# Shaping a minibinder against an ArsR-type helix-turn-helix protein

The surface this binder covers has two parts: a helical face of small and polar side chains, and neighboring strands and a loop bearing isoleucines, a tyrosine and arginines. It belongs to an HTH ArsR-type domain-containing protein from Hyphomicrobiales.

Target sequence: MTSQPSSGETSSGPPSPGQDFTGRDITVLAGQARKASDVLKALSHETRLLILWLLSENEKSVSELEELLALPQAAVSQQLARLRLDHLVSTRREGRIIHYSITNPEVSAVVTSLYDLLCGTADQES

Starting binder, 83 residues: SSHLTKEEIKEVKKEARETIKKLEKLGFDIKGFIAEFLYHYEGGISEDEAVEGLAEIFDVTDPEEKEEIRELFRLLRLLKENQ

Modelled complex:
Amino acid sequence: MTSQPSSGETSSGPPSPGQDFTGRDITVLAGQARKASDVLKALSHETRLLILWLLSENEKSVSELEELLALPQAAVSQQLARLRLDHLVSTRREGRIIHYSITNPEVSAVVTSLYDLLCGTADQES
Amino acid sequence: SSHLTKEEIKEVKKEARETIKKLEKLGFDIKGFIAEFLYHYEGGISEDEAVEGLAEIFDVTDPEEKEEIRELFRLLRLLKENQ
């Protein structure tokens, strides 16, 4: 099985950055779109997004997240459970304290890029 | 059954608070425990698997501490199912 019946897909002309998905293998692209959609669905909640932004700096415990967000423990714990089920955060033990972190660098990059775009660091680099 | 009386719920809450106090005295991160309980409960993981996972997360090797974890998991599940 060739993973690249790609001569047809590569004939769509030179892609522009971020604008041309049409020259690619649609089956592979659909799989990637599903994965991206799942991540975006997880991010579509204000509290979950805030948690992920805080975790993009470093790992944190529930108590640290509670203090930083000024939210009740139940609200933080419920959203952390959601992020765990979606495989977006992982745990590490320090003694008997649980620290949460973002599971993989791709999610961290998306979260950081979204923060940079919305919170004004984009002009700083140009 | 899937329901408890108000008196039974009150007793389960009392038992959960007592178990929480024991685990806090042993240094457990109760807020982290509750978050991981919710993860296991909503993920549909069996009680035995969840207790093993929680014991691993909290580095629990003492069988009595593991039974306190199991008891708290059971009590939290009862409360969750009777909300």

Every structure here is a model, and every verdict on binding comes from calculation, not experiment. Each candidate makes substitutions in the best binder design so far and is compared with it.

## Histidine in place of Lys31

Problem: Lys31, in the binder's second helix, forms a salt bridge with target Glu66. What does histidine do here?

Solution: Computed binding goes up sharply, and His31 is kept. Like lysine, it lies against target Val62, Glu66 and Gln73, but a hydrogen bond to Glu66 replaces the salt bridge. A compact ring may suit this spot better than a long, flexible chain.

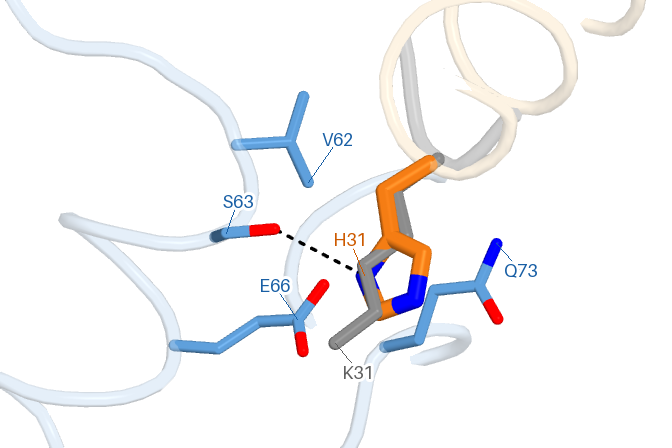
Histidine (orange) in place of Lys31 (gray), with target Val62, Glu66 and Gln73 in blue. Here and below, any dashes link polar atoms that lie close in one sampled model; the description keeps to bonds found in a majority of the models.

## Leucine in place of Ile57, threonine in place of Val60

Problem: Ile57, in the third helix, rests on target Ile98, while loop residue Val60 grazes target Arg96. How do these similarly sized replacements fare?

Solution: Computed binding goes up, and both carry forward. Each keeps its predecessor's contact, and binder Phe58 gains a backbone hydrogen bond to Arg96. The backbone may settle more favorably, though this candidate cannot assign credit to either substitution.

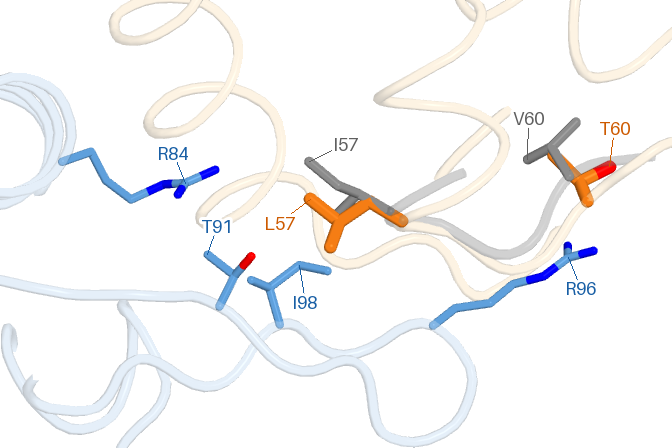
Leucine in place of Ile57 and threonine in place of Val60, with target Arg96 and Ile98.

## Methionine in place of Leu57, aspartate in place of Glu65

Problem: Glu65, in the fourth helix, forms a salt bridge with target Arg96. What follows from shortening it while lengthening residue 57?

Solution: Computed binding goes down steeply, so Leu57 and Glu65 stay. Methionine reaches target Arg93 and Arg96 as well as Ile98, but aspartate, perhaps too short, finds no steady partner. Despite new polar contacts elsewhere, binder Asp29 and Glu36 lose their hydrogen bonds to target Ile98 and Tyr100 respectively, and Phe58 leaves Ile98.

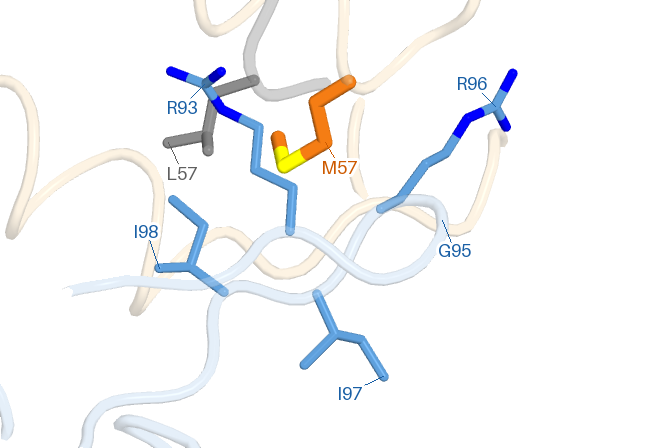
Methionine in place of Leu57 near target Arg93, Arg96 and Ile98, with the old binder laid onto the new pose.

## Valine in place of Asp29, histidine in place of Glu42

Problem: Loop residue Asp29 pairs backbones with target Arg96, touches Ile97 and hydrogen-bonds to Ile98's backbone. Glu42, in the second helix, brushes target Leu85. What if both acids go?

Solution: Computed binding goes far down, and the pair is dropped. No reliable bound arrangement emerges. Valine's side chain cannot hydrogen-bond, a plausible cause, but histidine may contribute.

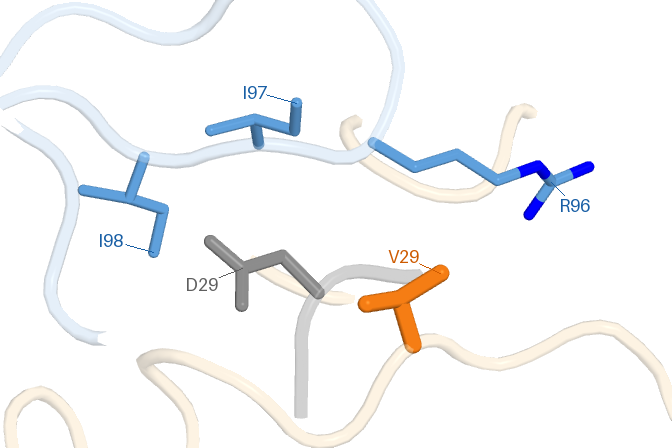
Valine in place of Asp29, beside target Arg96, Ile97 and Ile98.

## Serine in place of Asp29

Problem: Can a small polar residue do this aspartate's job?

Solution: No: computed binding goes down heavily, with the binder's placement uncertain, so Asp29 stays. This substitution stands alone, suggesting that the carboxylate's reach or charge matters for holding the loop against the target's backbone.

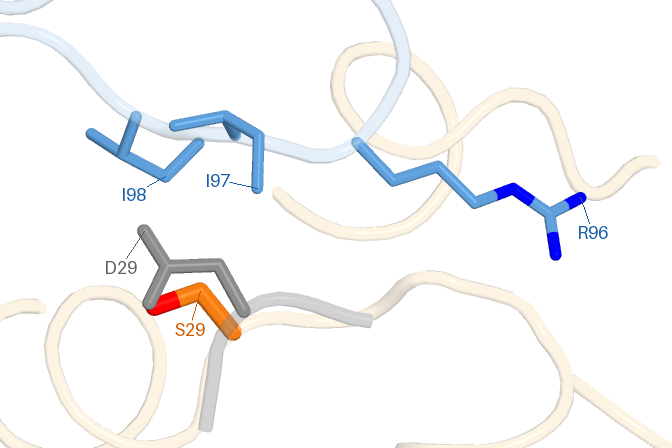
Serine in place of Asp29, laid onto the earlier pose by target Arg96, Ile97 and Ile98.

## Tryptophan in place of Tyr39, lysine in place of Glu65

Problem: Tyr39, in the second helix, covers target Ala81, Arg84 and Leu85. What comes of a larger ring here and a reversed charge at 65?

Solution: Computed binding goes down by a wide margin, and neither is retained. The model cannot place the binder with confidence. Lysine could repel target Arg96, or tryptophan could crowd its site.

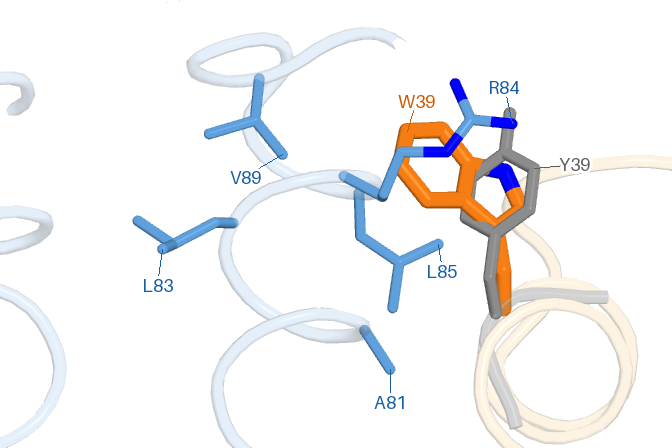
Tryptophan in place of Tyr39, laid onto the earlier pose by target Ala81, Arg84 and Leu85.

## Serine in place of His31, tyrosine in place of Ile34

Problem: Ile34, a turn beyond His31, only skims target Gln73 and Ser77. What happens when bulk moves from 31 to 34?

Solution: Computed binding goes down, leaving the best design so far unchanged. Serine still hydrogen-bonds to target Glu66 and adds a backbone hydrogen bond to Ser77, but no longer nestles against Glu66. Tyrosine meets target Ala74 and Ser77. Those gains may not repay losing the histidine ring, although the two effects are not separated.

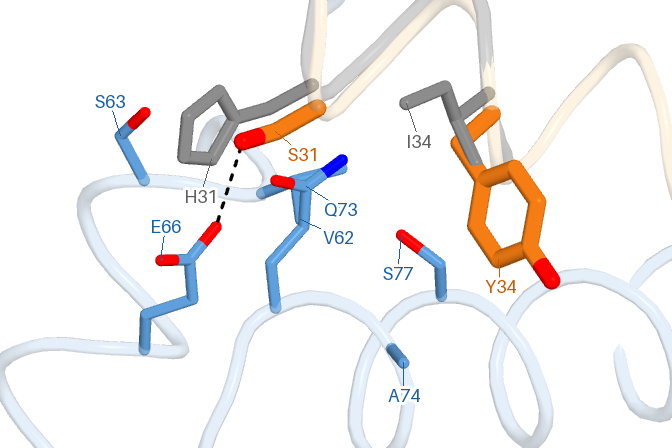
Serine in place of His31 and tyrosine in place of Ile34, with target Glu66, Gln73, Ala74 and Ser77.

## Alanine in place of Gly32, valine in place of Ala35

Problem: In the second helix, Gly32 hardly reaches target Val62, Ile98 and Tyr100, and Ala35 touches target Ser77. What does a little more bulk do?

Solution: Computed binding goes up, and both join the best design so far. Alanine settles against Ile98. Valine keeps Ser77 and adds target Val62, Leu80, Ala81 and Tyr100, while binder Tyr39 loses Ala81. Together they probably fill spare room in a largely hydrophobic hollow.

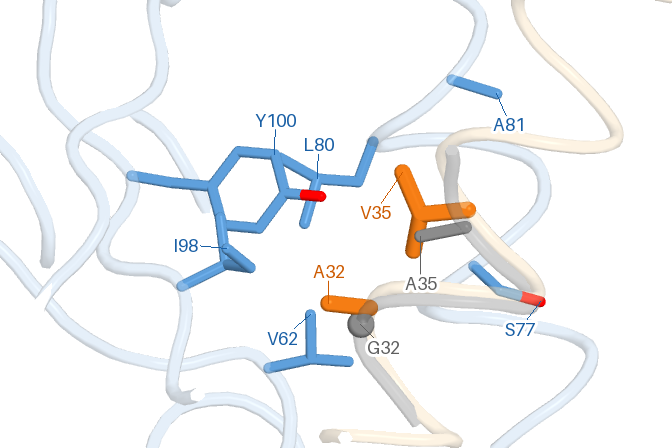
Alanine in place of Gly32 and valine in place of Ala35, with target Val62, Ser77, Leu80, Ala81, Ile98 and Tyr100.

## Aspartate in place of Phe28, isoleucine in place of Ala32

Problem: Loop residue Phe28 leans on target Arg96. How does an acid there fare, alongside a larger residue 32?

Solution: Computed binding goes down greatly, and both are discarded. No dependable pose shows whether aspartate pairs with the arginine. Losing the aromatic surface could hurt, as could crowding target Ile98.

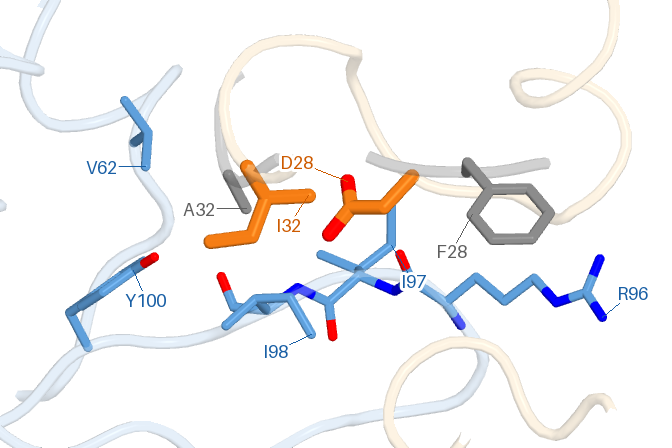
Aspartate in place of Phe28 and isoleucine in place of Ala32, laid onto the earlier pose by target Arg96 and Ile98.

## Methionine in place of Ala32

Problem: How does a long but flexible side chain do facing target Ile98?

Solution: Computed binding goes down sharply, with no convincing complex, so Ala32 remains. The space likely admits a methyl group and little more, which also fits the result with isoleucine.

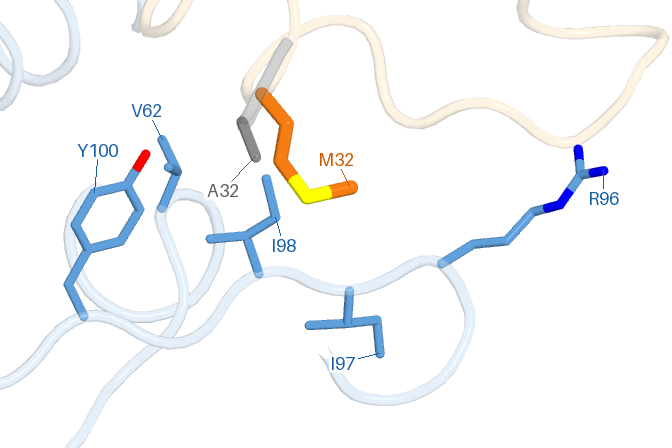
Methionine in place of Ala32, near target Val62, Ile98 and Tyr100.

## Asparagine in place of Glu42, aspartate in place of Glu56

Problem: Glu42 has only a glancing contact with target Leu85, and third-helix Glu56 hydrogen-bonds through backbone to target Arg93. What does shortening both do?

Solution: Computed binding goes a long way down, the pose becomes uncertain, and both glutamates stay. The old contacts do not explain this. Asparagine and aspartate favor helices less than glutamate does, which may matter.

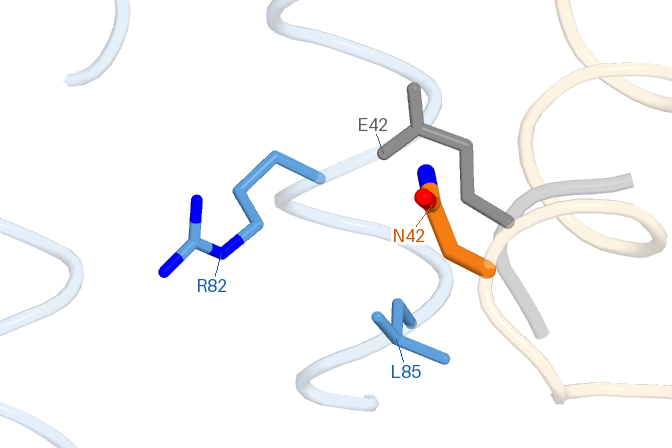
Asparagine in place of Glu42, with target Arg82 and Leu85.

## Valine in place of Tyr39

Problem: Tyr39 now lies against target Arg84 and Leu85. What if its ring is removed?

Solution: Computed binding holds about steady, and the best design so far keeps tyrosine. Valine touches both residues plus target Ala81, while contact with target Tyr100 passes from binder Glu36 to Ala32. A modest hydrophobic group seems sufficient here.

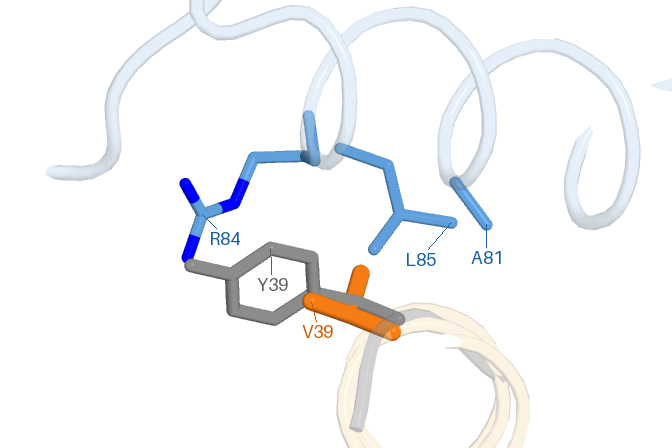
Valine in place of Tyr39, against target Ala81, Arg84 and Leu85.

## Proline in place of Glu36

Problem: Glu36, in the second helix, forms a salt bridge with target Arg84 and both touches and hydrogen-bonds to Tyr100. What does proline do?

Solution: Computed binding goes down steeply, without a trustworthy pose, and Glu36 stays. Proline can form neither polar link and tends to bend helices, so lost contacts and distortion are both possible causes.

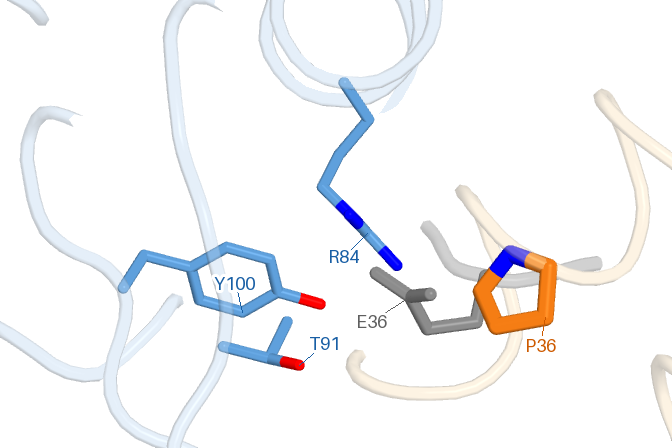
Proline in place of Glu36, laid onto the earlier pose by target Arg84 and Tyr100.

## Isoleucine in place of Leu57

Problem: With Thr60 present, does it matter which isomer faces target Ile98?

Solution: It does: computed binding goes down, and leucine is retained. Isoleucine still touches Ile98, but binder Phe58 loses its backbone hydrogen bond and its close contact with target Arg96. This supports leucine's part in the earlier gain, perhaps because branching farther from the backbone positions Phe58 better.

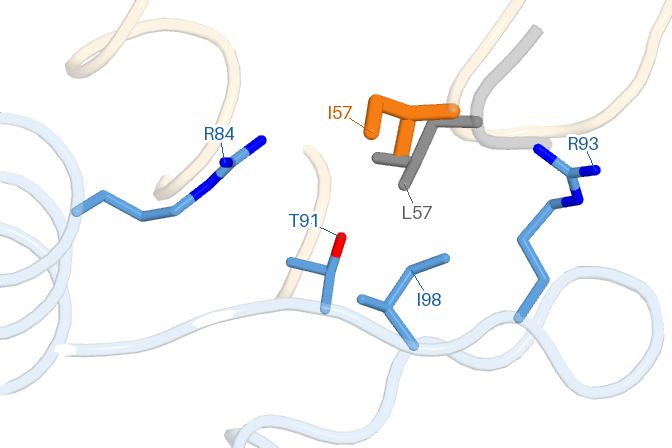
Isoleucine in place of Leu57, with target Arg93 and Ile98.

## Tyrosine in place of Asp29 and of Glu65

Problem: Both acids engage target Arg96, and aromatic rings can stack against arginine. What does exchanging them yield?

Solution: Computed binding goes far down, and both acids remain. The binder finds no well-defined position. Removing the carboxylate at 29 may be enough, as serine suggested, and the salt bridge from 65 is forfeited too.

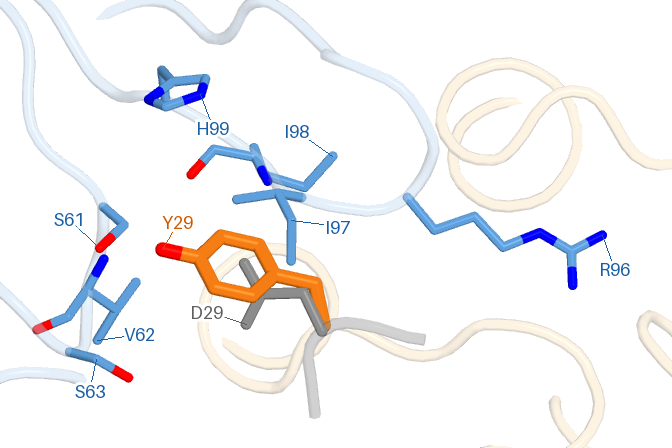
Tyrosine in place of Asp29, laid onto the earlier pose by target Arg96, Ile97 and Ile98.

## Alanine in place of Glu36, phenylalanine in place of Leu38

Problem: Leu38, in the second helix, sits against target Ser77, Gln78 and Ala81. What happens when it grows and Glu36 shrinks?

Solution: Computed binding goes down greatly, no secure pose results, and neither is adopted. Alanine suits helices but cannot reproduce the polar links to target Arg84 and Tyr100. Phenylalanine might also be too bulky.

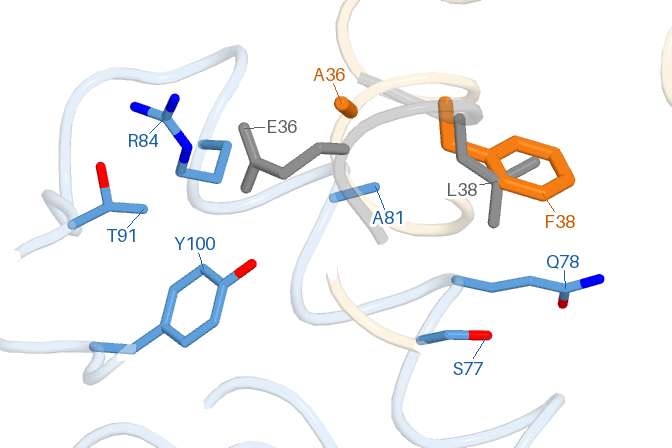
Alanine in place of Glu36 and phenylalanine in place of Leu38, laid onto the earlier pose by target Ser77, Gln78, Ala81, Arg84 and Tyr100.

## What this target wants from a binder

The best design overall carries His31, Ala32, Val35, Leu57 and Thr60. Its computed binding is far above the starting design's, and its interface is predicted with confidence.

Final binder: SSHLTKEEIKEVKKEARETIKKLEKLGFDIHAFIVEFLYHYEGGISEDEAVEGLAELFDTTDPEEKEEIRELFRLLRLLKENQ

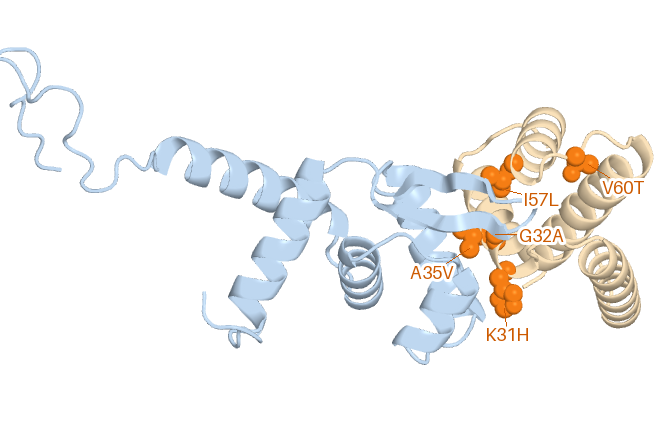
The whole final complex, target pale blue and binder pale orange, with side chains that differ from the start as orange spheres.

Along the binder's second helix, the predictions favor histidine at 31 beside target Glu66, alanine at 32 against Ile98, and valine at 35 among Val62, Leu80 and Tyr100. They favor keeping Glu36 for target Arg84 and Tyr100, with Leu38 on the target's helical face. Position 39 accepts tyrosine or valine.

At the target's strands and loop, they favor binder Asp29 bonded to the backbone, Leu57 against target Ile98, and Phe28 and Phe58 against target Arg96. Binder Asp59 and Glu65 supply salt bridges to target Arg93 and Arg96 respectively, though Asp59 is never varied and Glu65 changes only in pairs.

The predictions argue against replacing Asp29, enlarging Ala32, placing proline at 36 or returning to isoleucine at 57. Even the peripheral Glu42 and Glu56 call for caution, since shortening them together sharply lowers computed binding.